Mutations in an antibody Fv against a KTSC domain-containing protein

The starting design was an antibody Fv modelled against a KTSC domain-containing protein from Bacteroidota, which it met with all three heavy-chain CDR loops and the first light-chain loop. All structures and outcomes described here were computed rather than measured.

Target sequence: MIQMRRKRLTNKNKIYTPGSETTISLNYSPVSEVLEVEFTGGKIYHYLHVRPEVWEDYKTEVRMGGSSGAFVNARIKPFYDPVRLE

Starting design: VH: QVQLVQSGAEVKKPGASVKVSCKASGYGSLKENMNWVRQAPRQGLEWMGMIFPYEGLTRYAQKFKDRVTMTRDTSTSTVYMELSSLRSEDTAVYYCARDSPVTREQNAIVYWGQGTLVTVSS VL: DIVMTQTPLSLSVTPGQPASISCRSSESLVSPDGGTFLYWYLHKPGQPPQLLIYLVSNRFSGVPDRFSGSGSGTDFTLKISRVEAEDVGVYYCMQTATGRNTFGGGTKVEIK

In silico complex, binder last:
Amino acid sequence: MIQMRRKRLTNKNKIYTPGSETTISLNYSPVSEVLEVEFTGGKIYHYLHVRPEVWEDYKTEVRMGGSSGAFVNARIKPFYDPVRLE
Amino acid sequence: QVQLVQSGAEVKKPGASVKVSCKASGYGSLKENMNWVRQAPRQGLEWMGMIFPYEGLTRYAQKFKDRVTMTRDTSTSTVYMELSSLRSEDTAVYYCARDSPVTREQNAIVYWGQGTLVTVSS
Amino acid sequence: DIVMTQTPLSLSVTPGQPASISCRSSESLVSPDGGTFLYWYLHKPGQPPQLLIYLVSNRFSGVPDRFSGSGSGTDFTLKISRVEAEDVGVYYCMQTATGRNTFGGGTKVEIK
Repeated sequence: MIQMRRKRLTNKNKIYTPGSETTISLNYSPVSEVLEVEFTGGKIYHYLHVRPEVWEDYKTEVRMGGSSGAFVNARIKPFYDPVRLE
Repeated sequence: QVQLVQSGAEVKKPGASVKVSCKASGYGSLKENMNWVRQAPRQGLEWMGMIFPYEGLTRYAQKFKDRVTMTRDTSTSTVYMELSSLRSEDTAVYYCARDSPVTREQNAIVYWGQGTLVTVSS
Repeated sequence: DIVMTQTPLSLSVTPGQPASISCRSSESLVSPDGGTFLYWYLHKPGQPPQLLIYLVSNRFSGVPDRFSGSGSGTDFTLKISRVEAEDVGVYYCMQTATGRNTFGGGTKVEIK
């Protein structure tokens, strides 16, 4: 219902993924439990009801040099329905 | 190398439930999605759902969502698929099938269990 | 859930001749990042299914180069340039674009 007016999350938790061919940036709101992914194709999606533990795992994977694309394709897209911004 | 070993064949009556197990060997197996796929006699492959064993997250095909439950026991690297309210058309071979990386950023279903025959007859 | 329609239902092929299998999806299989989530599997009698092609056109490790995949959007094709006896089985396309995966109905390939 209210998804038509979704805006980008604030940059407080935003991280960039320059080593990924799939994603440009990741962001998360722990209050609303929303994961924001900016994809290399220029599209930005919100994934709802993503628990903070999943966000911590995602950050850890990227920080340890793991693949952001592998994470989003295996752990996010299959289990969370996307909402496209705009 | 990943090996997936499933529990043995089962015979059930209509209305009962069946729980098939799939034990994975191999390092890091909890962090790859496990799929369940069945094939009824003279039918094609049918995806039933998947579980992410590390967190227990599940996603089910619409056809099965009201009758299937997928669970895991992380201590034994085992996943389970339980199908309730069995009907004769649920007679099939049930496979577990695990995702694996095919590129740095992409997965595909690569490893399959041996299959478990479930027969539902009156 | 996305419907995957395969044609033909079966093929009877003289050894050494080409075979072509079509797969059509009810919705686009293109992901937000531009990737197309279409796969091909071969199910031989007495064995579990095996991956042949991932992401439309990429051969999985160990798959002979006589297998090739192509297509875009909703229309996809698997080609076998020279069918061999070991290629007998049922071929399935499969999509993972929405997290609720679906297989096509299958195409049986037999040697004539």

Residues are numbered sequentially along each chain, not by an antibody scheme, and binder residues are marked heavy or light.

Heavy Asn33, Met50, Phe52, Leu57 and Arg59 surrounded target Phe79. Salt bridges joined heavy Glu55 to target Arg75, heavy Arg59 to target Asp81, and light Asp33 to target Lys77. In CDR-H3, heavy Glu105 reached into a polar site formed by target Ser20, Glu21, Thr22 and Ser67.

With heavy Glu105 to Tyr and heavy Asn107 to Leu, the binder's predicted hold on the target loosened. The glutamate had hydrogen-bonded to target Ser20, Thr22 and Ser67, whereas the asparagine only grazed target Ala74. The variant could not be placed reliably. Losing the glutamate's bonds seemed the likelier cause, but the mutations were not separated.

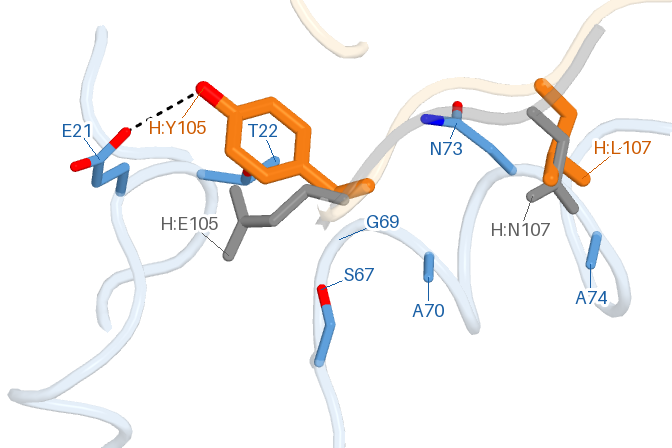
Heavy Glu105 to Tyr and Asn107 to Leu near target Thr22, Ser67 and Ala74, with old side chains gray, new ones orange and target residues blue. In every panel, a dashed line is a polar contact in that particular model; a bond that most other predictions lack is treated as absent in the text.

The design with heavy Phe52 to Lys and heavy Arg104 to Tyr was predicted to be an impaired binder. In CDR-H2, the phenylalanine had rested against target Arg75 and Phe79, while heavy Arg104 had bonded to target Ser67 through its backbone. No dependable pose emerged, though a lysine beside target Arg75 might have been repelled.

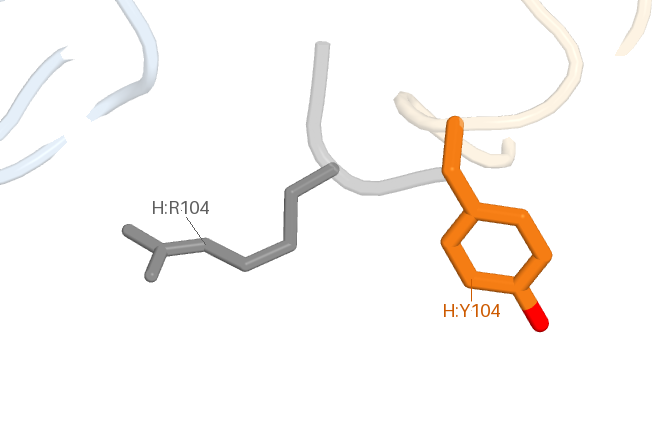
Heavy Arg104 to Tyr, laid onto the earlier design's pose, with no target residue near enough to draw.

The variant with heavy Glu105 to Trp and light Pro32 to Tyr was computed to bind less tightly than the running best. The proline, in CDR-L1, had lain against target Phe39 and Tyr45. Both replacements added bulk, and tryptophan cannot accept hydrogen bonds as a carboxylate does, but the new contacts were uncertain.

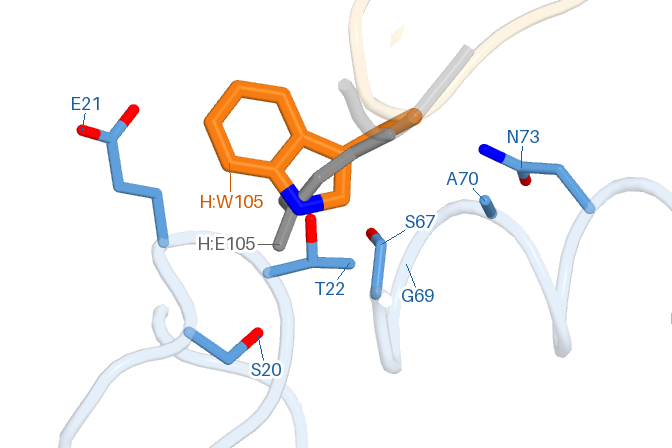
Heavy Glu105 to Trp near target Ser20, Thr22 and Ser67.

When heavy Leu57 to Trp and heavy Glu105 to Arg were applied, binding was expected to weaken. The leucine had touched target Phe79, where a larger ring might crowd. Arginine put a long, positive hydrogen-bond donor where an acceptor had been. Without a trustworthy pose, either explanation remained possible.

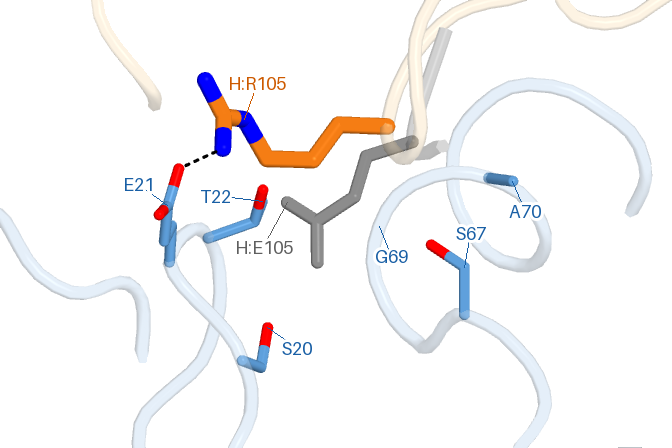
Heavy Glu105 to Arg near target Ser20, Glu21 and Thr22.

Against the running best, the heavy Glu105 to Asp variant ranked about equally for predicted binding. The shorter acid kept hydrogen bonds to target Thr22 and Ser67. It lost others, including that to target Ser20, but also withdrew from the negative charge of target Glu21, so the effects may have cancelled. Glutamate was retained.

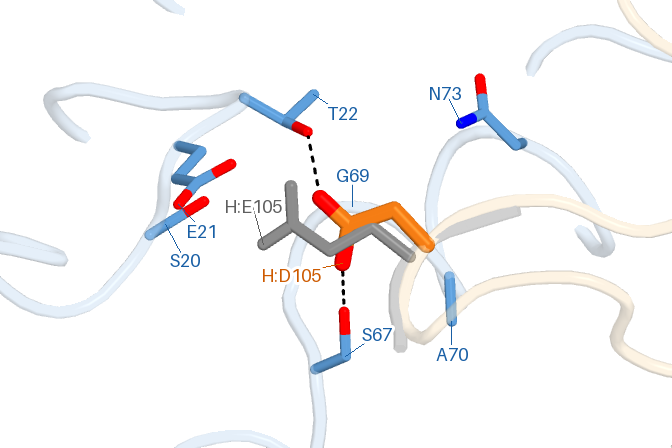
Heavy Glu105 to Asp near target Glu21, Thr22 and Ser67.

With heavy Glu105 to Arg and heavy Asn107 to Asp, the modelled grip loosened. The pose was unresolved, but an acid at a position that had only brushed target Ala74 apparently could not make up for the one removed from the polar site.

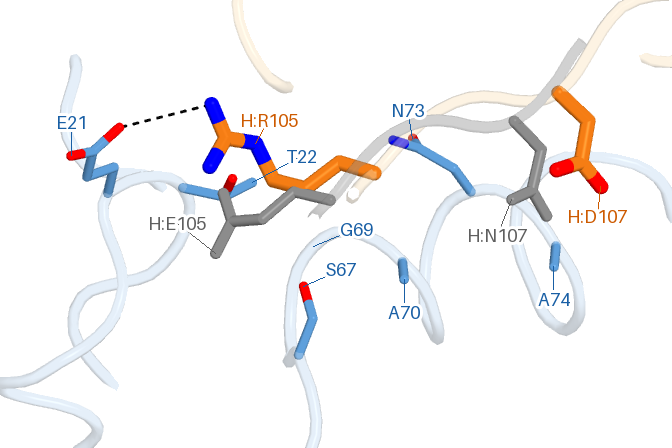
Heavy Glu105 to Arg and Asn107 to Asp near target Thr22, Ser67 and Ala74.

For heavy Glu105 to Thr with light Pro32 to Ile, the predicted verdict was a roughly equivalent binder. Threonine stayed against target Gly69 but lost the glutamate's side-chain hydrogen bonds, and heavy Arg104 lost its bond to target Ser67. Isoleucine kept the proline's contacts and also reached target Lys77 and Pro82, perhaps offsetting those losses. Neither mutation was carried forward.

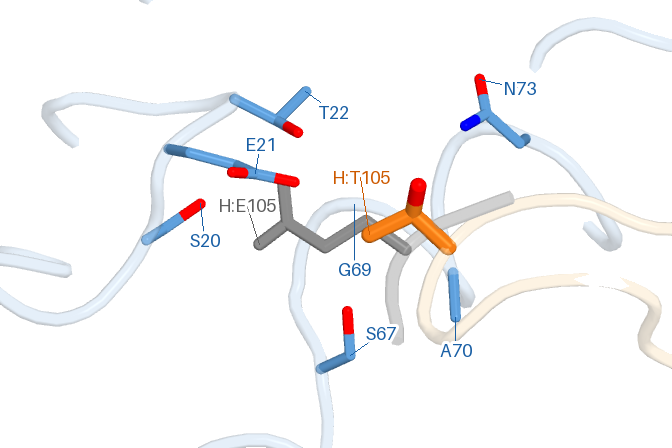
Heavy Glu105 to Thr near target Ser67, Gly69 and Asn73.

The heavy Glu105 to Ile variant was predicted to bind less tightly than the running best. Its placement was uncertain, but a branched hydrocarbon offers nothing to the hydroxyls of target Thr22 and Ser67. This single mutation suggested that the position needed polarity.

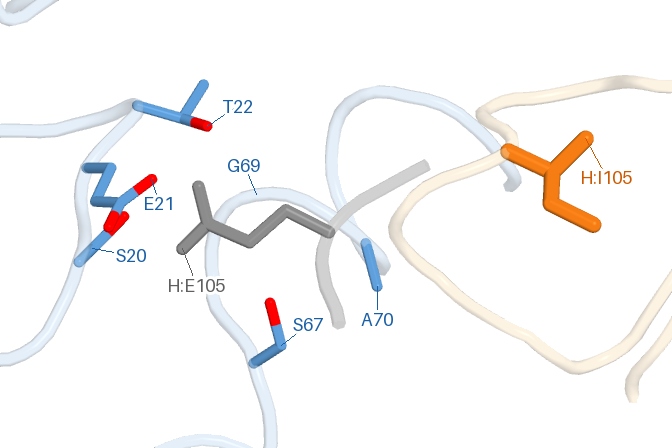
Heavy Glu105 to Ile, laid onto the earlier design's pose, near target Thr22 and Ser67.

When heavy Arg59 to Met and light Ser31 to Trp were applied, the interaction was expected to weaken. The arginine had paired with target Asp81 and bonded to the backbone of target Pro78, and the serine had bonded to target Lys77. Neither replacement suits those polar roles, although no reliable structure showed which mattered.

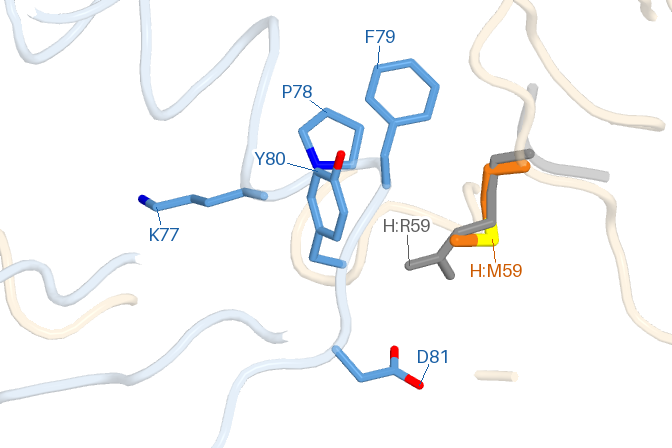
Heavy Arg59 to Met near target Pro78, Phe79 and Asp81.

Compared with the running best, the heavy Glu55 to Asp variant ranked far higher for predicted binding. This CDR-H2 glutamate had bridged to target Arg75 while lying close to the like charge of target Asp57. Aspartate, one methylene shorter, kept the bridge without that close approach. Relief of repulsion probably explained the gain, which came despite heavy Arg104 and Glu105 losing hydrogen bonds involving backbone. This design became the running best.

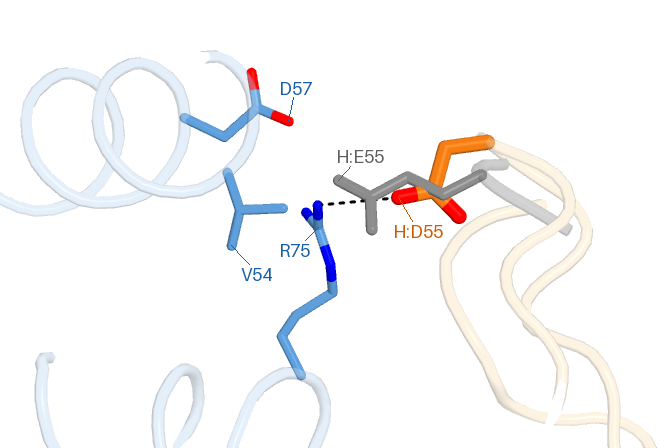
Heavy Glu55 to Asp near target Val54, Asp57 and Arg75.

With heavy Asn33 to Val and heavy Glu105 to Asp added, the predicted hold loosened greatly. The asparagine, in CDR-H1, had hydrogen-bonded to the backbone of target Ala74, which a valine side chain cannot do. The variant had no settled pose, but the earlier tolerance of aspartate cast suspicion on the valine.

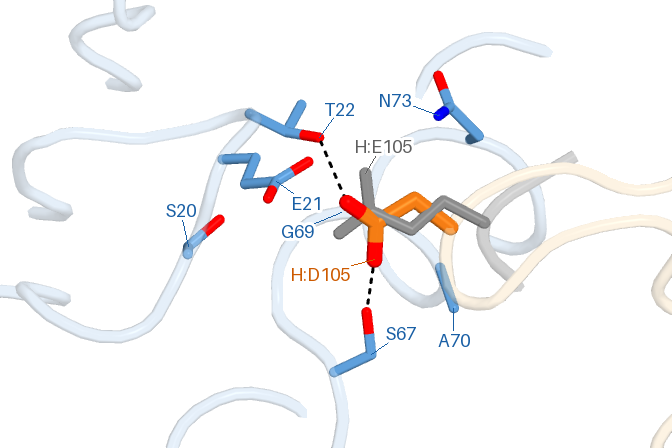
Heavy Glu105 to Asp near target Thr22, Ser67 and Gly69.

Heavy Glu105 to Met was predicted to give a severely impaired binder. In the running best, the glutamate still bonded to target Thr22 and Ser67. Methionine's contacts could not be established, but its similar reach implied that length was no substitute for the carboxylate.

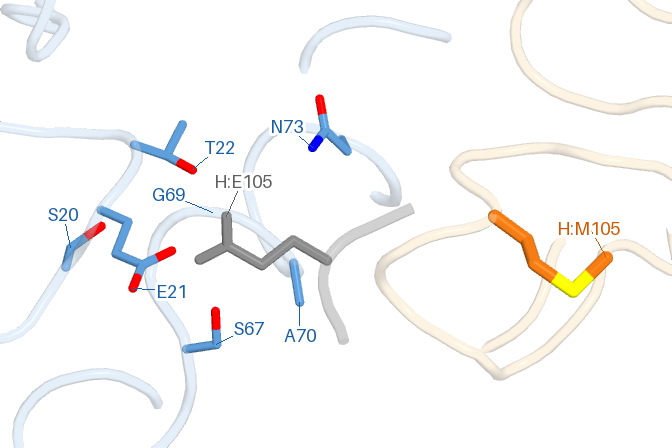
Heavy Glu105 to Met, laid onto the earlier design's pose, near target Thr22 and Ser67.

The variant with heavy Asn33 to Val alone was computed to bind far less tightly than the running best. Valine was thus enough for a large loss. The likely reason was the missing bond to target Ala74, though the pose was too uncertain to confirm it.

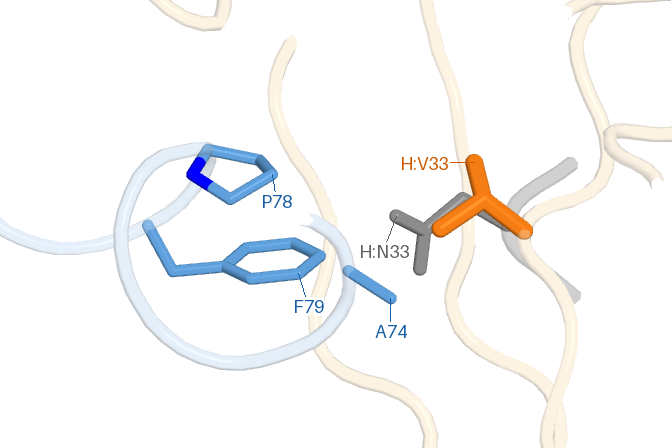
Heavy Asn33 to Val near target Ala74, Pro78 and Phe79.

When heavy Glu105 to Ser was applied, binding was expected to weaken. Serine preserved the contact with target Gly69 and the backbone bond to target Asn73, but not the bonds to target Thr22 and Ser67. Although polar, it was presumably too short to reach them.

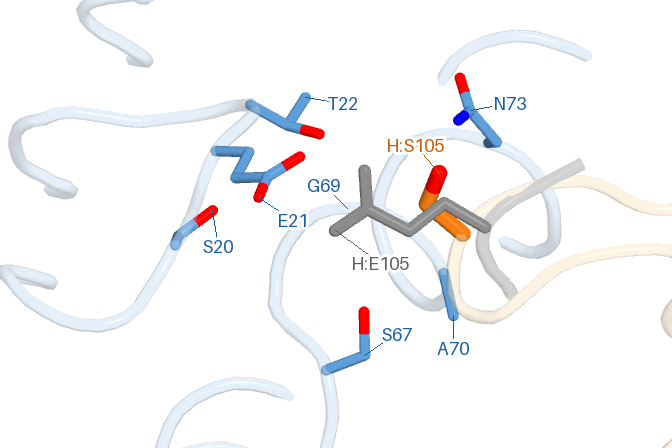
Heavy Glu105 to Ser near target Thr22, Ser67, Gly69 and Asn73.

Against the running best, the design with heavy Phe52 to Gln and light Phe37 to Tyr ranked far higher for predicted binding. Glutamine lay against target Arg75 and Phe79, as the ring had. Light Phe37 had only skimmed target Asn73 and Lys77, whereas tyrosine, with its added hydroxyl, hydrogen-bonded to that lysine. Elsewhere, heavy Tyr54 settled against target Arg75, and heavy Glu105 gained contact with target Ser20 and a bond to the backbone of target Glu21. The tyrosine's bond was a plausible contributor, but neither mutation was tested alone. Both joined heavy Asp55 in the running best.

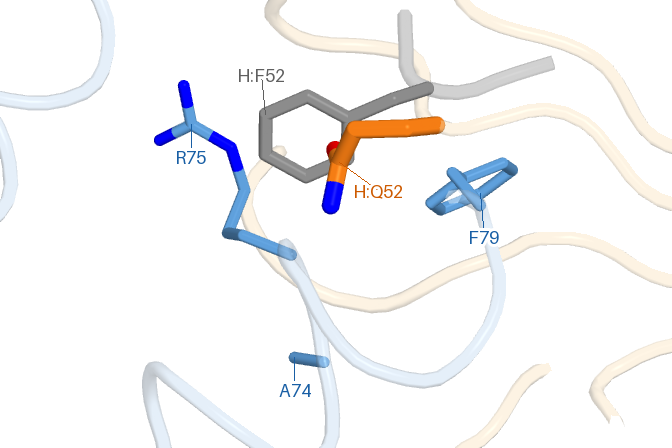
Heavy Phe52 to Gln near target Ala74, Arg75 and Phe79.

With heavy Arg59 to Leu, the modelled hold loosened sharply. Arginine had combined a salt bridge to target Asp81, bonds to the backbone of target Pro78 and Phe79, and packing against the latter. Leucine touched only the proline. Light Tyr37 also lost its bond to target Lys77, and light Pro32 its contact with target Pro82, suggesting that the arginine helped to seat both chains.

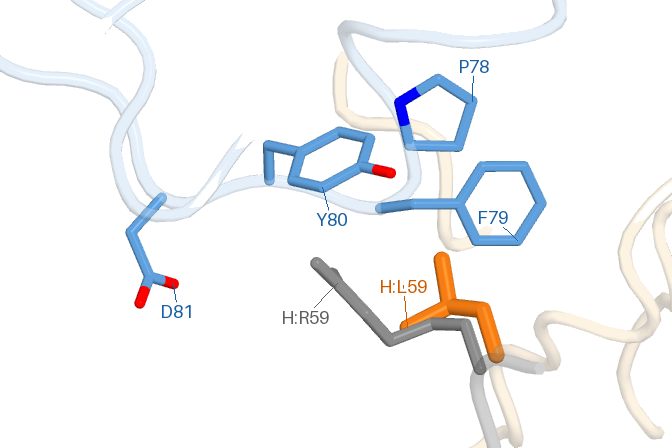
Heavy Arg59 to Leu near target Pro78, Phe79 and Asp81.

For heavy Asn33 to Val with heavy Thr58 to Val, the computed verdict was a much poorer binder. Heavy position 58 scarcely met target Phe79 before or after. Heavy Val33 sat against target Ala74 and Phe79 without the asparagine's hydrogen bond. As with the single mutation, a nonpolar side chain apparently could not replace that bond.

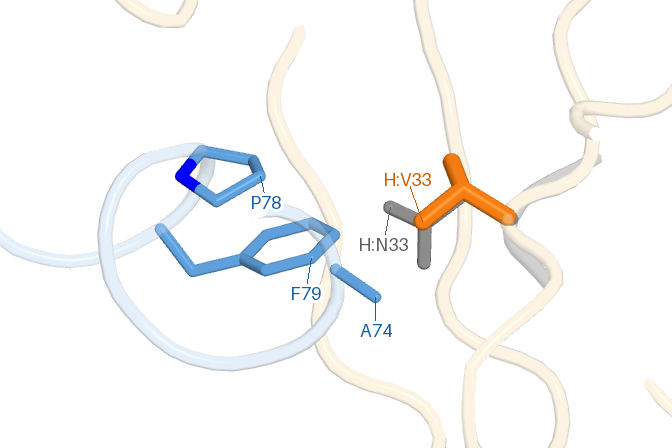
Heavy Asn33 to Val beside target Ala74 and Phe79.

The light Asp33 to Tyr variant was predicted to bind far less tightly than the running best. Tyrosine gained contacts with target Tyr45, Tyr47 and Pro82, including a hydrogen bond to target Tyr47, and the backbone of light Pro32 bonded to target Lys43 and Tyr45. However, the salt bridge to target Lys77 and the contact with target Thr22 disappeared, and heavy Glu105 lost its bonds to target Ser20 and Glu21. The added contacts seemed to be worth less than those they displaced.

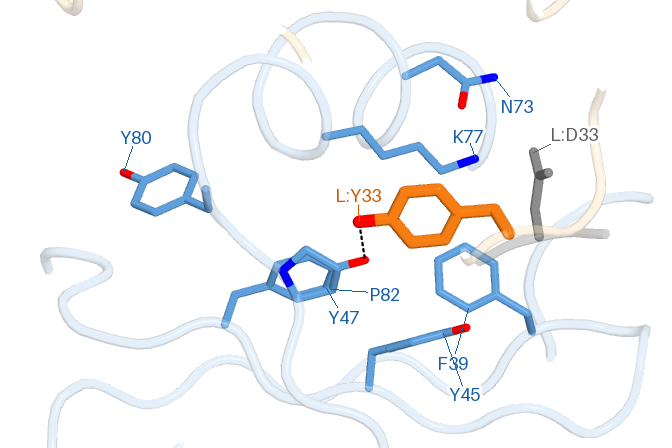
Light Asp33 to Tyr near target Phe39, Tyr45, Tyr47 and Lys77.

The best design overall carried heavy Glu55 to Asp, heavy Phe52 to Gln and light Phe37 to Tyr. It ranked far above the start for predicted binding, and its interface was modelled with confidence.

Final design: VH: QVQLVQSGAEVKKPGASVKVSCKASGYGSLKENMNWVRQAPRQGLEWMGMIQPYDGLTRYAQKFKDRVTMTRDTSTSTVYMELSSLRSEDTAVYYCARDSPVTREQNAIVYWGQGTLVTVSS VL: DIVMTQTPLSLSVTPGQPASISCRSSESLVSPDGGTYLYWYLHKPGQPPQLLIYLVSNRFSGVPDRFSGSGSGTDFTLKISRVEAEDVGVYYCMQTATGRNTFGGGTKVEIK

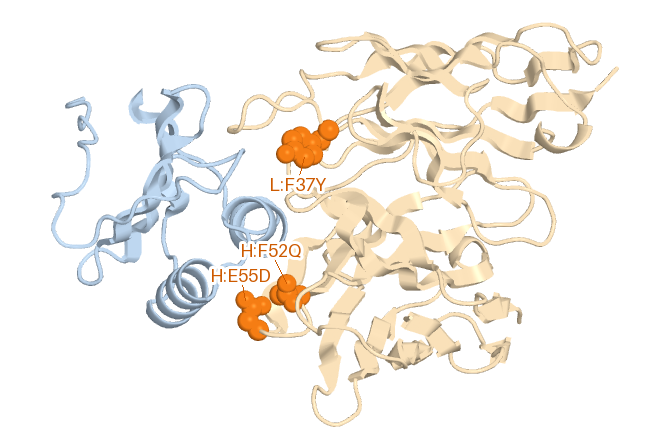
The whole final complex, with the target pale blue, the binder pale orange and side chains that differ from the start as orange spheres.

The predictions favored a binder that enclosed target Phe79 and matched the polar groups around it. That meant asparagine at heavy 33 for the backbone of target Ala74, arginine at heavy 59 for target Asp81 and nearby backbone, and a short acid at heavy 55 that reached target Arg75 while avoiding target Asp57. Target Lys77 was best served by light Ser31, Asp33 and Tyr37, the last favored together with glutamine at heavy 52. At heavy 105, either glutamate or aspartate suited target Thr22 and Ser67, while threonine held level in a design that also had light Ile32. The predictions disfavored hydrophobic replacements at heavy 33, 59 and 105, serine at heavy 105, and trading the salt bridge at light 33 for a larger aromatic surface.